# Mutating a minibinder against a Spongiibacter metal-binding protein

The target is a metal-binding protein from Spongiibacter.

Target sequence: MTRLPRFLVALLCLWAANTSLAETTSMTVYKSPTCGCCTAWAEHINRAGVATELHNRQDMHTIKTQLGIPNELQSCHTGTIDGYVFEGHVPAATIERFLAAPPEGAYGLSVPGMPIGSPGMEMGERLDPYAVILLSKDGQHRVYERITELQP

Starting binder: DEYEEIYRMIMAQARKHLPEEEVEEMERMFHEGPEELWANIQMDEDGNGYFIVIMVRNGELLIARFPPDAQ

Folding the sequences together gives this model.
């Protein structure tokens, strides 16, 4: 009997190790079934190199309550990644900076509502300036970033 | 002027929909002059319009949504 099976297994293991897919953390996106701007935002996140998993839900209020998102800071969709919450049309570059260095006590970011010109809400070159709000576990939410230019 | 027009529009709607105490707090911040004012008119999932107003003064954050979000 040839030694081929052992050598083939060893070679396959080496190739499998060399071709190991890097598991990328994906963002879970909860949205109502018909939200177009939610889908457009997810595409913006995808273009920045972050995979998204879209979950159509009828119980968005329950989800936002369970995640501790204040009513005044809510938007049309809710993203989660690495245990952090990203409520609404938060720019991908802002998410990346936040995840690289999360402020002490923060649990996420929110862009309340759907500001014109925010990612997924593009209307030509129009931008209504908006604030990105830091969600803090102590309830002392604050401005994290001020957006006055269209985000790529 | 434009600030006065924005103030009148926001406060007319706030008085219709928010508790008197919250309206008084918004009025005070507008009178004192917020260091930052972020005001947007938005649409909910059912196509109903609402306001989001964010004001910052001396590190304090005031956020108002009105009419209240129906979800």
């Amino acid at each position: 009997m040839t030694r081929l099976p052992r050598f083939l297994v060893a070679l396959l293991c080496l190739w499998a190790a060399n071709t190991s897919l890097a598991e990328t953390t994906s963002m879970t996106v909860y949205k109502s079934p018909t939200c177009g701007c939610c889908t457009a935002w997810a595409e913006h996140i995808n273009r920045a190199g972050v995979a998204t998993e879209l979950h159509n839900r009828q119980d968005m209020h329950t989800i936002k309550t369970q995640l501790g998102i204040p009513n005044e800071l809510q938007s049309c969709h809710t993203g989660t990644i690495d245990g952090y919450v990203f409520e609404g049309h938060v720019p991908a570059a802002t998410i990346e900076r936040f995840l690289a260095a999360p402020p002490e006590g923060a649990y996420g970011l929110s862009v309340p509502g759907m500001p014109i010109g925010s990612p997924g809400m593009e209307m030509g070159e129009r931008l209504d300036p908006y604030a990105v709000i830091l969600l803090s576990k102590d309830g002392q939410h604050r401005v994290y970033e001020r957006i006055t230019e269209l985000q790529p | 002027d434009e600030y006065e027009e924005i103030y009148r529009m926001i406060m007319a709607q706030a008085r219709k929909h928010l508790p008197e105490e919250e309206v008084e707090e918004m009025e005070r911040m507008f009178h004192e002059g917020p260091e930052e004012l972020w005001a947007n008119i938005q649409m909910d999932e059912d196509g109903n319009g609402y306001f989001i107003v964010i004001m910052v003064r001396n590190g304090e954050l005031l956020i108002a949504r009105f009419p209240p979000d129906a979800q």

All structures and binding effects described here come from calculation rather than experiment.

## The binder's strands

Q: In the starting binder, our initial baseline, Glu36 forms a salt bridge with target Arg146, Ile63 rests against target Glu72 and Leu73, and Arg65 hydrogen-bonds to the backbone of target Gln74. What do p.Glu36Leu, p.Ile63Met and p.Arg65Tyr do?

A: Predicted affinity falls sharply, and the mutant has no reliable placement on the target. Leucine cannot form the salt bridge, which may contribute, but the mutations cannot be judged separately.

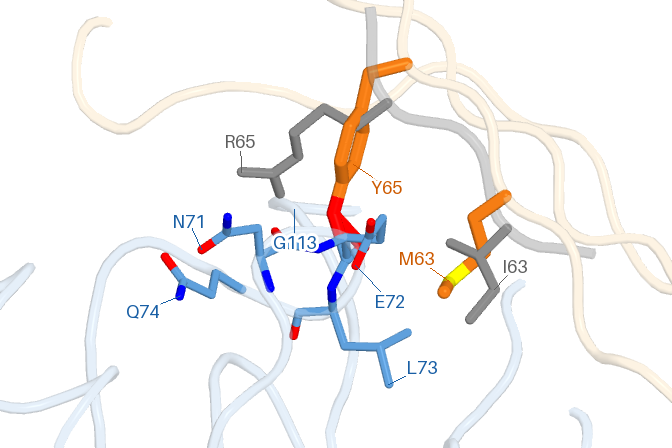
Binder p.Arg65Tyr and p.Ile63Met appear near target Glu72, Leu73 and Gln74, with old side chains gray, new ones orange and target residues blue. Only one of the repeated predictions is pictured each time, with dashes for its possible hydrogen bonds; only those that persist from model to model count as bonds in the text.

Q: What if p.Glu36Asp shortens the acid paired with target Arg146, while p.Val56Asp replaces a second-strand valine that grazes target Val143?

A: This mutant scores far below the baseline, and its binding mode is uncertain. Position 36 keeps its charge, so the likelier culprit is Asp56, a poor strand former bringing charge near a hydrophobic side chain.

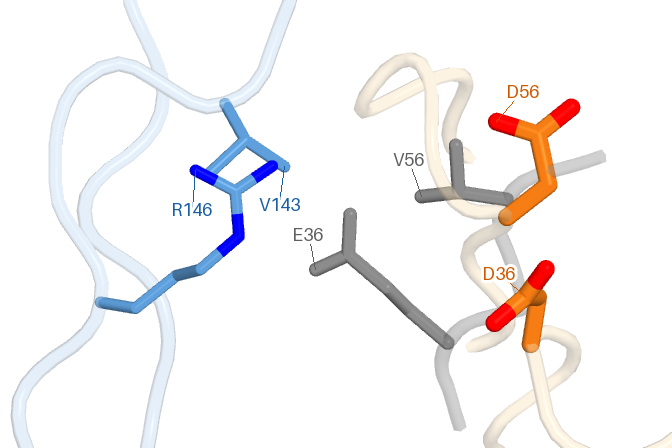
Binder p.Glu36Asp and p.Val56Asp are overlaid on the baseline pose beside target Val143 and Arg146.

Q: Binder Ile52, on the second strand, touches target Pro112, and Arg65, on the third, bonds to target Gln74. How do p.Ile52Leu and p.Arg65Lys fare?

A: Predicted affinity is essentially unchanged, and the baseline stays. Leu52 still meets Pro112, while Lys65 trades the hydrogen bond for contact with target Glu72. Elsewhere, binder Glu45 gains target Cys76, but binder Gln42 and Ile54 lose packing against target Met114 and Ile133, respectively, and binder Glu22 approaches the like-charged Glu72. These effects may cancel.

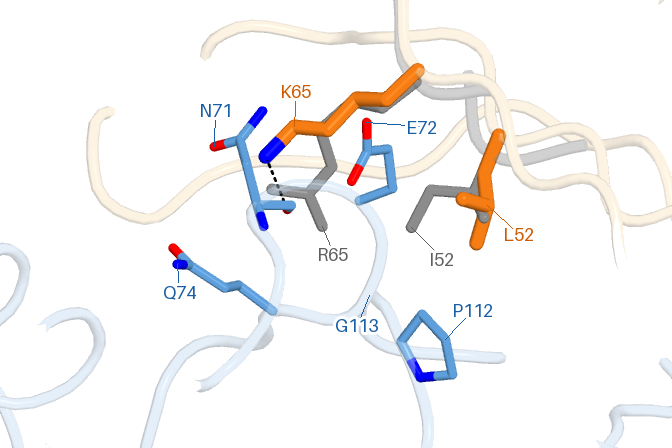
Binder p.Arg65Lys and p.Ile52Leu are shown with target Glu72, Gln74 and Pro112.

Q: On the first strand, binder Trp38 covers target Pro129, Tyr130, Ala131 and Arg146. Binder Gln42 contacts target Gly113 and bonds to the backbone of target Met114, which binder Met43 brushes. What follows from p.Trp38Met, p.Gln42Ile and p.Met43Val?

A: The result is a large predicted loss, with no dependable bound structure. Removing a broad aromatic ring together with a hydrogen-bonding amide plausibly leaves this strand little grip.

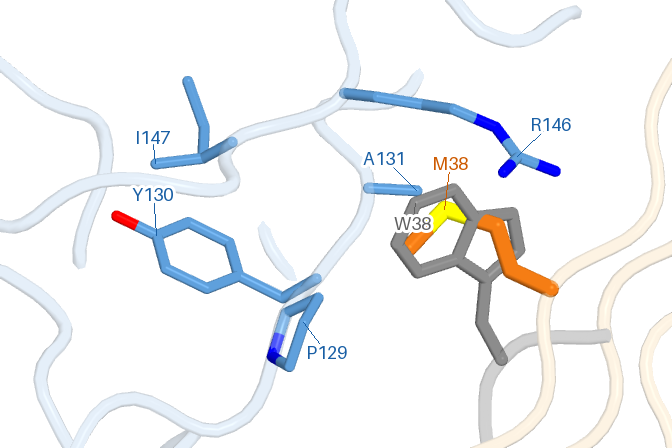
Binder p.Trp38Met is shown among target Pro129, Tyr130, Ala131 and Arg146.

## The periphery and the hydrophobic face

Q: Binder Ala12, in the first helix, and Pro68, in a loop, make no lasting contact with the target. Do p.Ala12Glu and p.Pro68Tyr matter?

A: Predicted affinity rises, and this mutant becomes the baseline. Neither new residue steadily touches the target, yet the binder shifts. Its Trp38 gains target Val143, and its Asn40 hydrogen-bonds to the backbone of target Pro112 and Met114, while Gln42 and Arg65 give up their earlier backbone bonds. The effect seems indirect, and the contacts do not explain the shift.

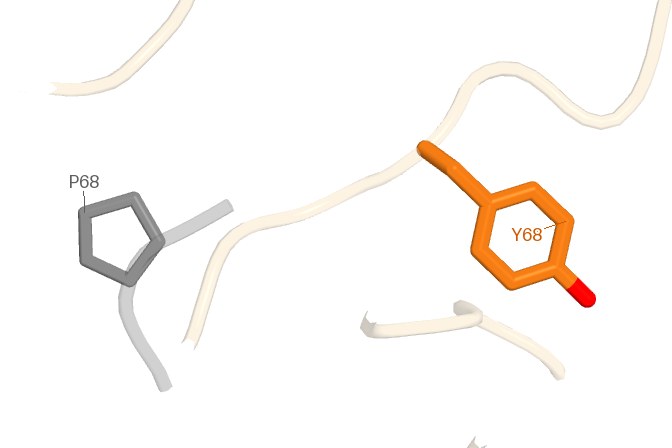
Binder p.Pro68Tyr is shown with the old binder overlaid on the new pose and no target residue near enough to draw.

Q: Binder Ile52 now only skims target Glu72, Pro112 and Gly113, while Ile63 lies against target Glu72 and Leu73. What comes of p.Ile52Leu with p.Ile63Val?

A: The pair is disfavored by the calculation. Leu52 packs against Pro112 and Val63 keeps its neighbors, but binder Asn40 loses its backbone bonds and Trp38 loses target Val143. Small changes in shape may alter how the whole sheet sits.

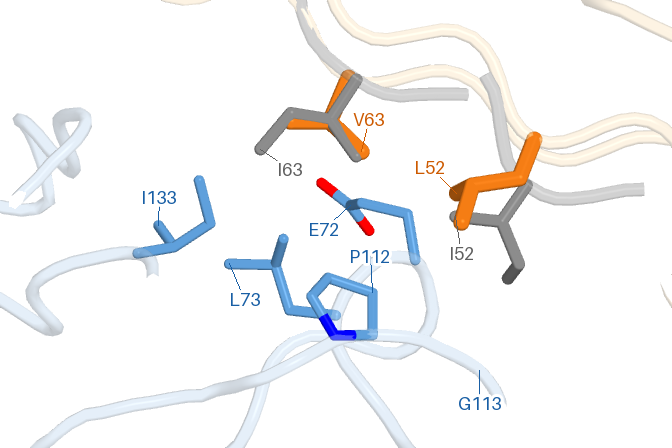
Binder p.Ile63Val and p.Ile52Leu appear beside target Glu72, Leu73 and Pro112.

Q: On the second strand, binder Ile54 contacts target Pro112 and Ile133, and Val56 lightly meets target Val143. What is the effect of p.Ile54Arg and p.Val56Ala?

A: Predicted affinity is much lower, and no convincing complex emerges. Arginine probably suits this nonpolar patch poorly, and alanine offers it less surface.

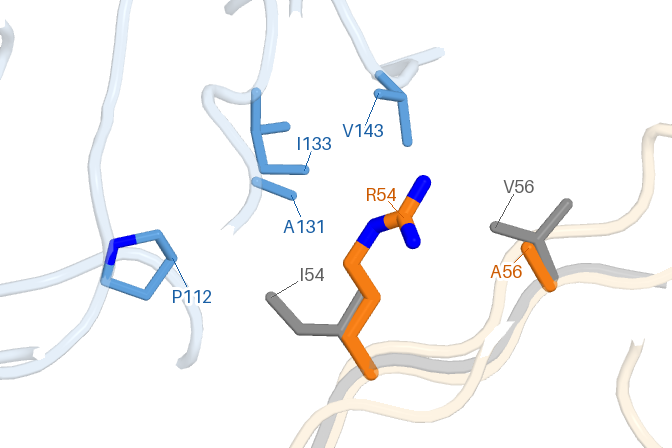
Binder p.Ile54Arg and p.Val56Ala are overlaid on the baseline pose near target Pro112, Ile133 and Val143.

Q: How about p.Ile6Leu, at a helix position with no stable target contact, together with p.Val56Asp beside target Val143?

A: The calculation strongly disfavors this mutant and cannot place it reliably. Since the helix mutation is conservative, suspicion again falls on Asp56.

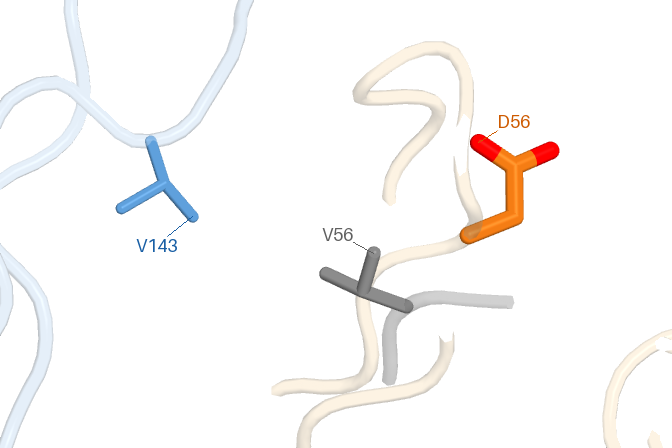
Binder p.Val56Asp is shown next to target Val143.

Q: Binder Gln42 now bonds to the backbone of target Ser75 and touches target Gly113 and Met114. Binder Glu45, in a loop, meets target Ser32, and Ile54 meets target Pro112 and Ile133. What happens with p.Gln42Phe, p.Glu45Ile and p.Ile54Trp?

A: A large predicted loss follows, leaving the binding mode unresolved. The phenylalanine side chain cannot replace glutamine's hydrogen bond, and the bulky rings may crowd the interface.

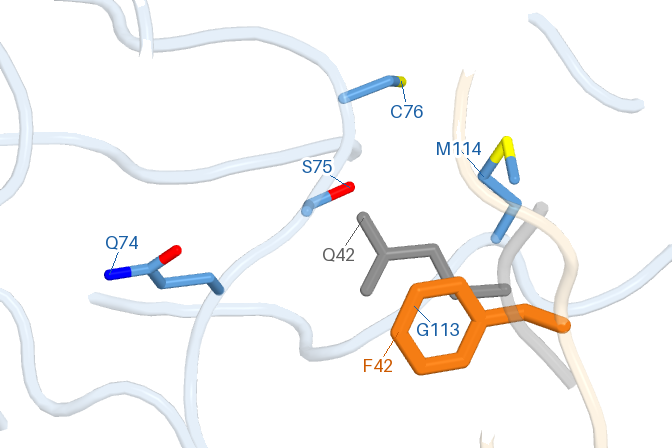
Binder p.Gln42Phe is shown with target Ser75, Gly113 and Met114.

Q: Binder Ile41 and Val56 make only glancing contact with target Met114 and Val143, respectively. Where do p.Ile41Val and p.Val56Asp lead?

A: Predicted affinity falls steeply, with no trustworthy pose. Asp56 has now accompanied large losses alongside different partner mutations, suggesting that it harms the strand or its nonpolar surroundings, though it is not tested alone.

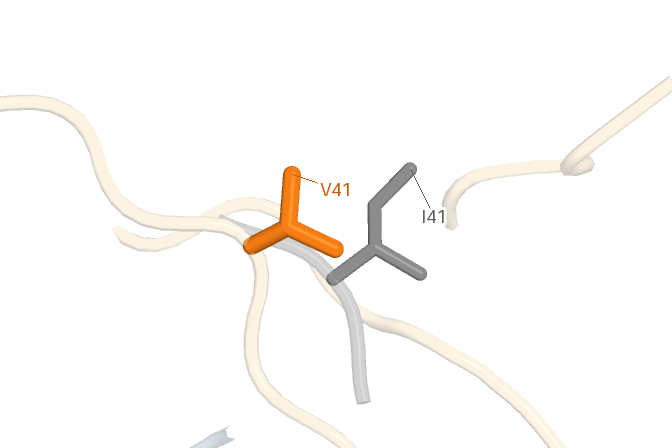
Binder p.Ile41Val is shown with no target residue close enough to draw.

## The first strand and its neighbors

Q: What if p.Glu36Phe replaces the salt-bridge partner of target Arg146, and p.Ile52Val trims the residue skimming target Glu72, Pro112 and Gly113?

A: The mutant scores far below the baseline. The binder shifts, with Phe36 against target Pro129 and Tyr130, and Val52 against Glu72. Binder Glu35 takes over the salt bridge, but Trp38 leaves target Tyr130, Ala131 and Val143 and gains Gly113. The new ring may be competing for the tryptophan's site.

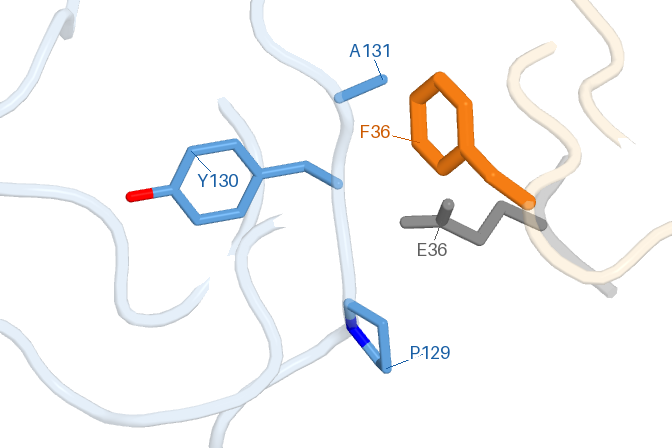
Binder p.Glu36Phe appears near target Pro129, Tyr130 and Ala131, with the old binder overlaid on the new pose.

Q: Binder Gln42 reaches the backbone of target Ser75, and Ile63 sits against target Glu72 and Leu73. How do p.Gln42Asn and p.Ile63Asn compare?

A: Their predicted affinity is far lower. Asn42 bonds to the backbone of target Met114 instead, while binder Asn40 loses its backbone bonds and Trp38 loses target Val143. Asn63 retains its neighbors. The shorter amide at 42 may disturb the hydrogen-bond network, and a polar residue at 63 probably suits Leu73 less well.

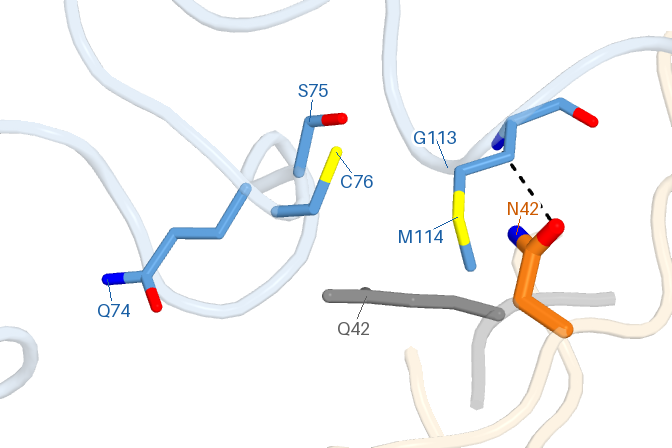
Binder p.Gln42Asn is shown beside target Ser75, Gly113 and Met114.

Q: Binder Asn40 bonds to the backbone of target Pro112 and Met114 and touches target Pro115, while Arg65 leans on target Glu72. What do p.Asn40Lys and p.Arg65His bring?

A: They bring a large predicted loss, and the complex is poorly defined. Asparagine's compact amide can both donate and accept hydrogen bonds, whereas lysine's long side chain only donates, so it likely fits this backbone badly. Histidine may add to the cost.

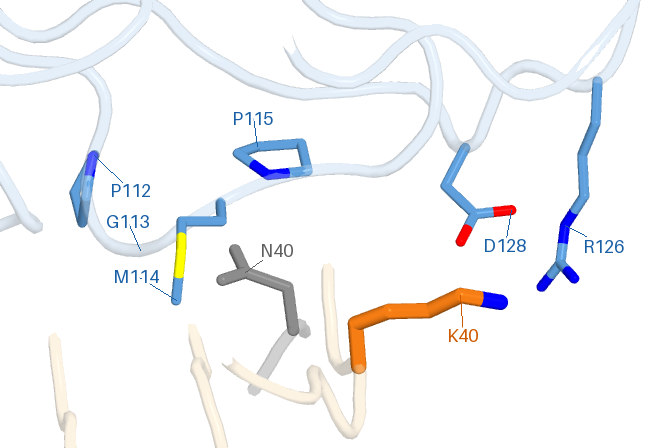
Binder p.Asn40Lys is shown with target Pro112, Gly113, Met114 and Pro115.

Q: Binder Trp38 spans target Pro129, Tyr130, Ala131, Val143 and Arg146, and Glu45 touches target Ser32. What results from p.Trp38Lys and p.Glu45Arg?

A: The mutant is heavily disfavored by the calculation and finds no clear seat. Lysine lacks the ring's flat surface and would bring positive charge near Arg146, a plausible cause, though Arg45 could share the blame.

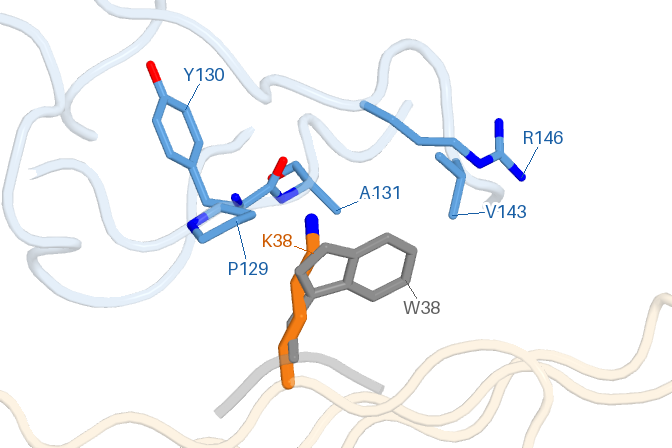
Binder p.Trp38Lys is overlaid on the baseline pose among target Pro129, Tyr130, Ala131, Val143 and Arg146.

## The third strand and the rest of the sheet

Q: Binder Ile41 brushes target Met114, and Leu61, on the third strand, contacts target His141 and Arg142. How does a mutant with p.Ile41Phe and p.Leu61Ile do?

A: It scores below the baseline. Phe41 still hardly reaches Met114, and Ile61 keeps Arg142 but loses His141. Binder Asn40 also loses its bond to Met114, and Trp38 parts from target Val143. Isoleucine's branching near the backbone may fit less well, while the added ring gains no packing with the target.

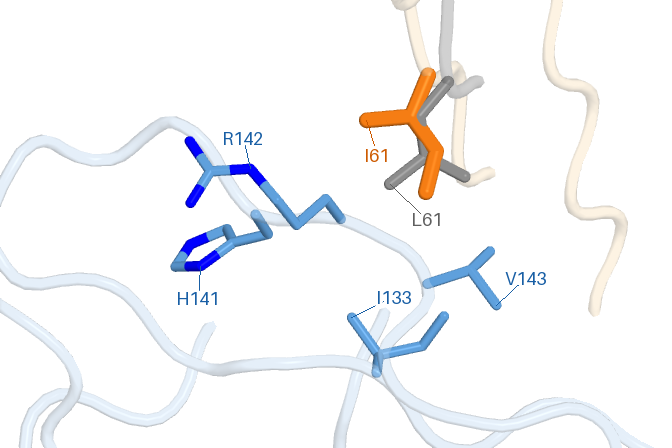
Binder p.Leu61Ile appears with target Ile133, His141, Arg142 and Val143.

Q: Suppose p.Glu36Gln changes the acid facing target Arg146, and p.Leu61Lys changes the leucine against target His141 and Arg142. What then?

A: Predicted affinity falls a long way, and no reliable arrangement is found. Glutamine cannot form a salt bridge and lysine may be repelled by Arg142, so both could be poor matches for this basic region.

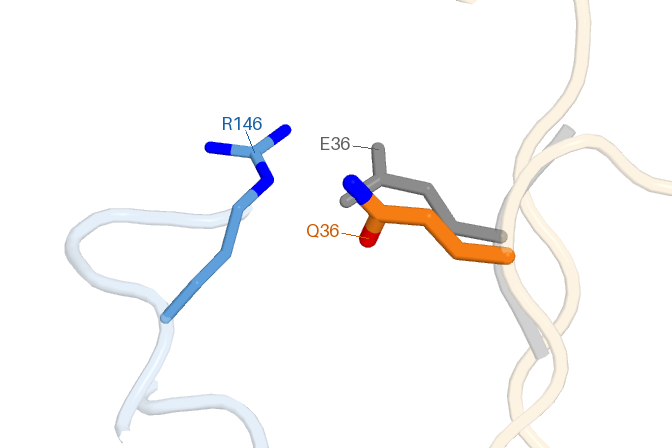
Binder p.Glu36Gln is overlaid on the baseline pose beside target Arg146.

Q: Binder Ile41 just reaches target Met114, as Ile52 does target Glu72, Pro112 and Gly113. What is the outcome of p.Ile41Glu and p.Ile52Tyr?

A: There is a large predicted loss. Glu41 makes no steady target contact, and although Tyr52 settles against Pro112 and Gly113, binder Asn40 loses its backbone bonds and Trp38 loses target Val143. The ring may prop the surfaces apart, or the new charge may unsettle the strand.

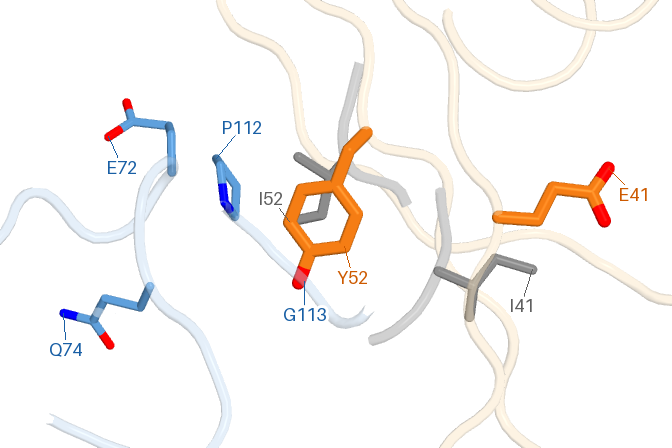
Binder p.Ile52Tyr and p.Ile41Glu are shown with target Glu72, Gln74, Pro112 and Gly113.

Q: With binder Ile54 on target Pro112 and Ile133, and Leu61 on target His141 and Arg142, how do p.Ile54Glu and p.Leu61Trp fare?

A: Predicted affinity is much lower, and the binder's position is uncertain. Like arginine before it, glutamate at 54 probably pays a penalty for burying charge against nonpolar residues. Tryptophan may also be too large for position 61.

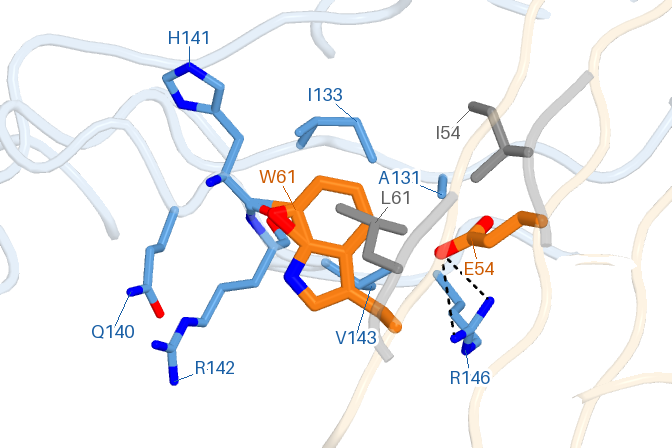
Binder p.Leu61Trp and p.Ile54Glu appear near target Ile133, His141, Arg142 and Val143.

Q: Binder Glu36 pairs with target Arg146, Ile52 skims target Glu72, Pro112 and Gly113, and Arg65 touches Glu72. What happens when p.Glu36Asp, p.Ile52Val and p.Arg65Lys are combined?

A: The mutant is favored by the calculation and becomes the baseline. Asp36 keeps the salt bridge, Val52 rests on Pro112, and Lys65 stays against Glu72. Binder Asn40 adds packing with target Gly113 and Met114, so smaller side chains of similar chemistry may let the sheet settle closer. No single mutation can take the credit, but the result suggests that the earlier losses involving Asp36 and Val52 owed more to their companions.

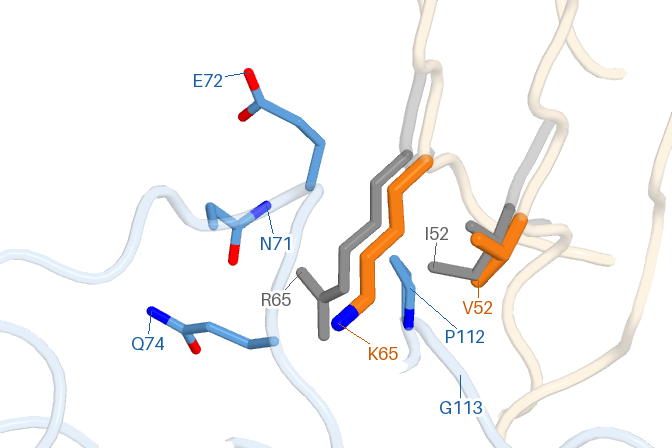
Binder p.Ile52Val and p.Arg65Lys are shown beside target Glu72, Gln74, Pro112 and Gly113.

## The whole interface

The best design carries p.Ala12Glu, p.Glu36Asp, p.Ile52Val, p.Arg65Lys and p.Pro68Tyr. Its predicted affinity is far higher than the starting binder's, and its interface is modelled with confidence.

Final binder: DEYEEIYRMIMEQARKHLPEEEVEEMERMFHEGPEDLWANIQMDEDGNGYFVVIMVRNGELLIAKFPYDAQ

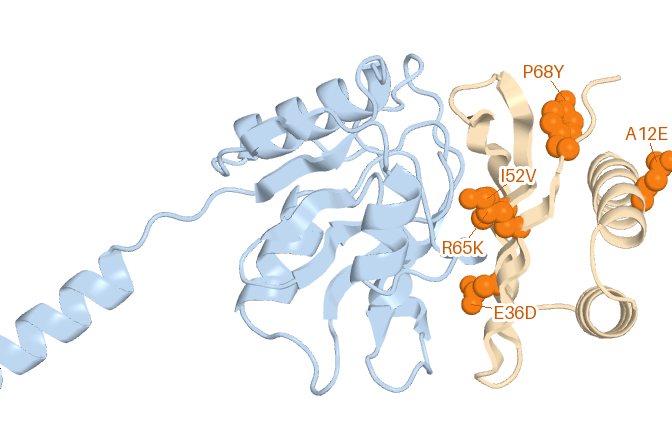
The final complex shows the target in pale blue and the binder in pale orange, with side chains that differ from the start as orange spheres.

Because the mutations come in groups, preferences at single positions are inferences. On the binder's first strand, the predictions favor an acid at 36 for target Arg146 and tryptophan at 38 for the patch around target Pro129, Tyr130 and Val143. They also favor amides that reach the target's backbone: asparagine at 40 for Pro112 and Met114, and glutamine at 42 for Ser75.

On the other strands, they favor modest aliphatic side chains: Val52 and Ile54 against target Pro112, Leu61 against target Ile133, His141 and Arg142, and Ile63 against target Glu72 and Leu73. Lysine or arginine suits position 65, beside Glu72. Binder Glu12 and Tyr68 are worth keeping together despite lying outside the interface.

The predictions argue against charge at binder positions 54 and 56, lysine at 38, 40 or 61, loss of the acid at 36, and extra aromatic rings on the strands. Above all, they favor preserving the fit of binder Trp38 and Asn40, since new contacts elsewhere do not make up for disturbing it.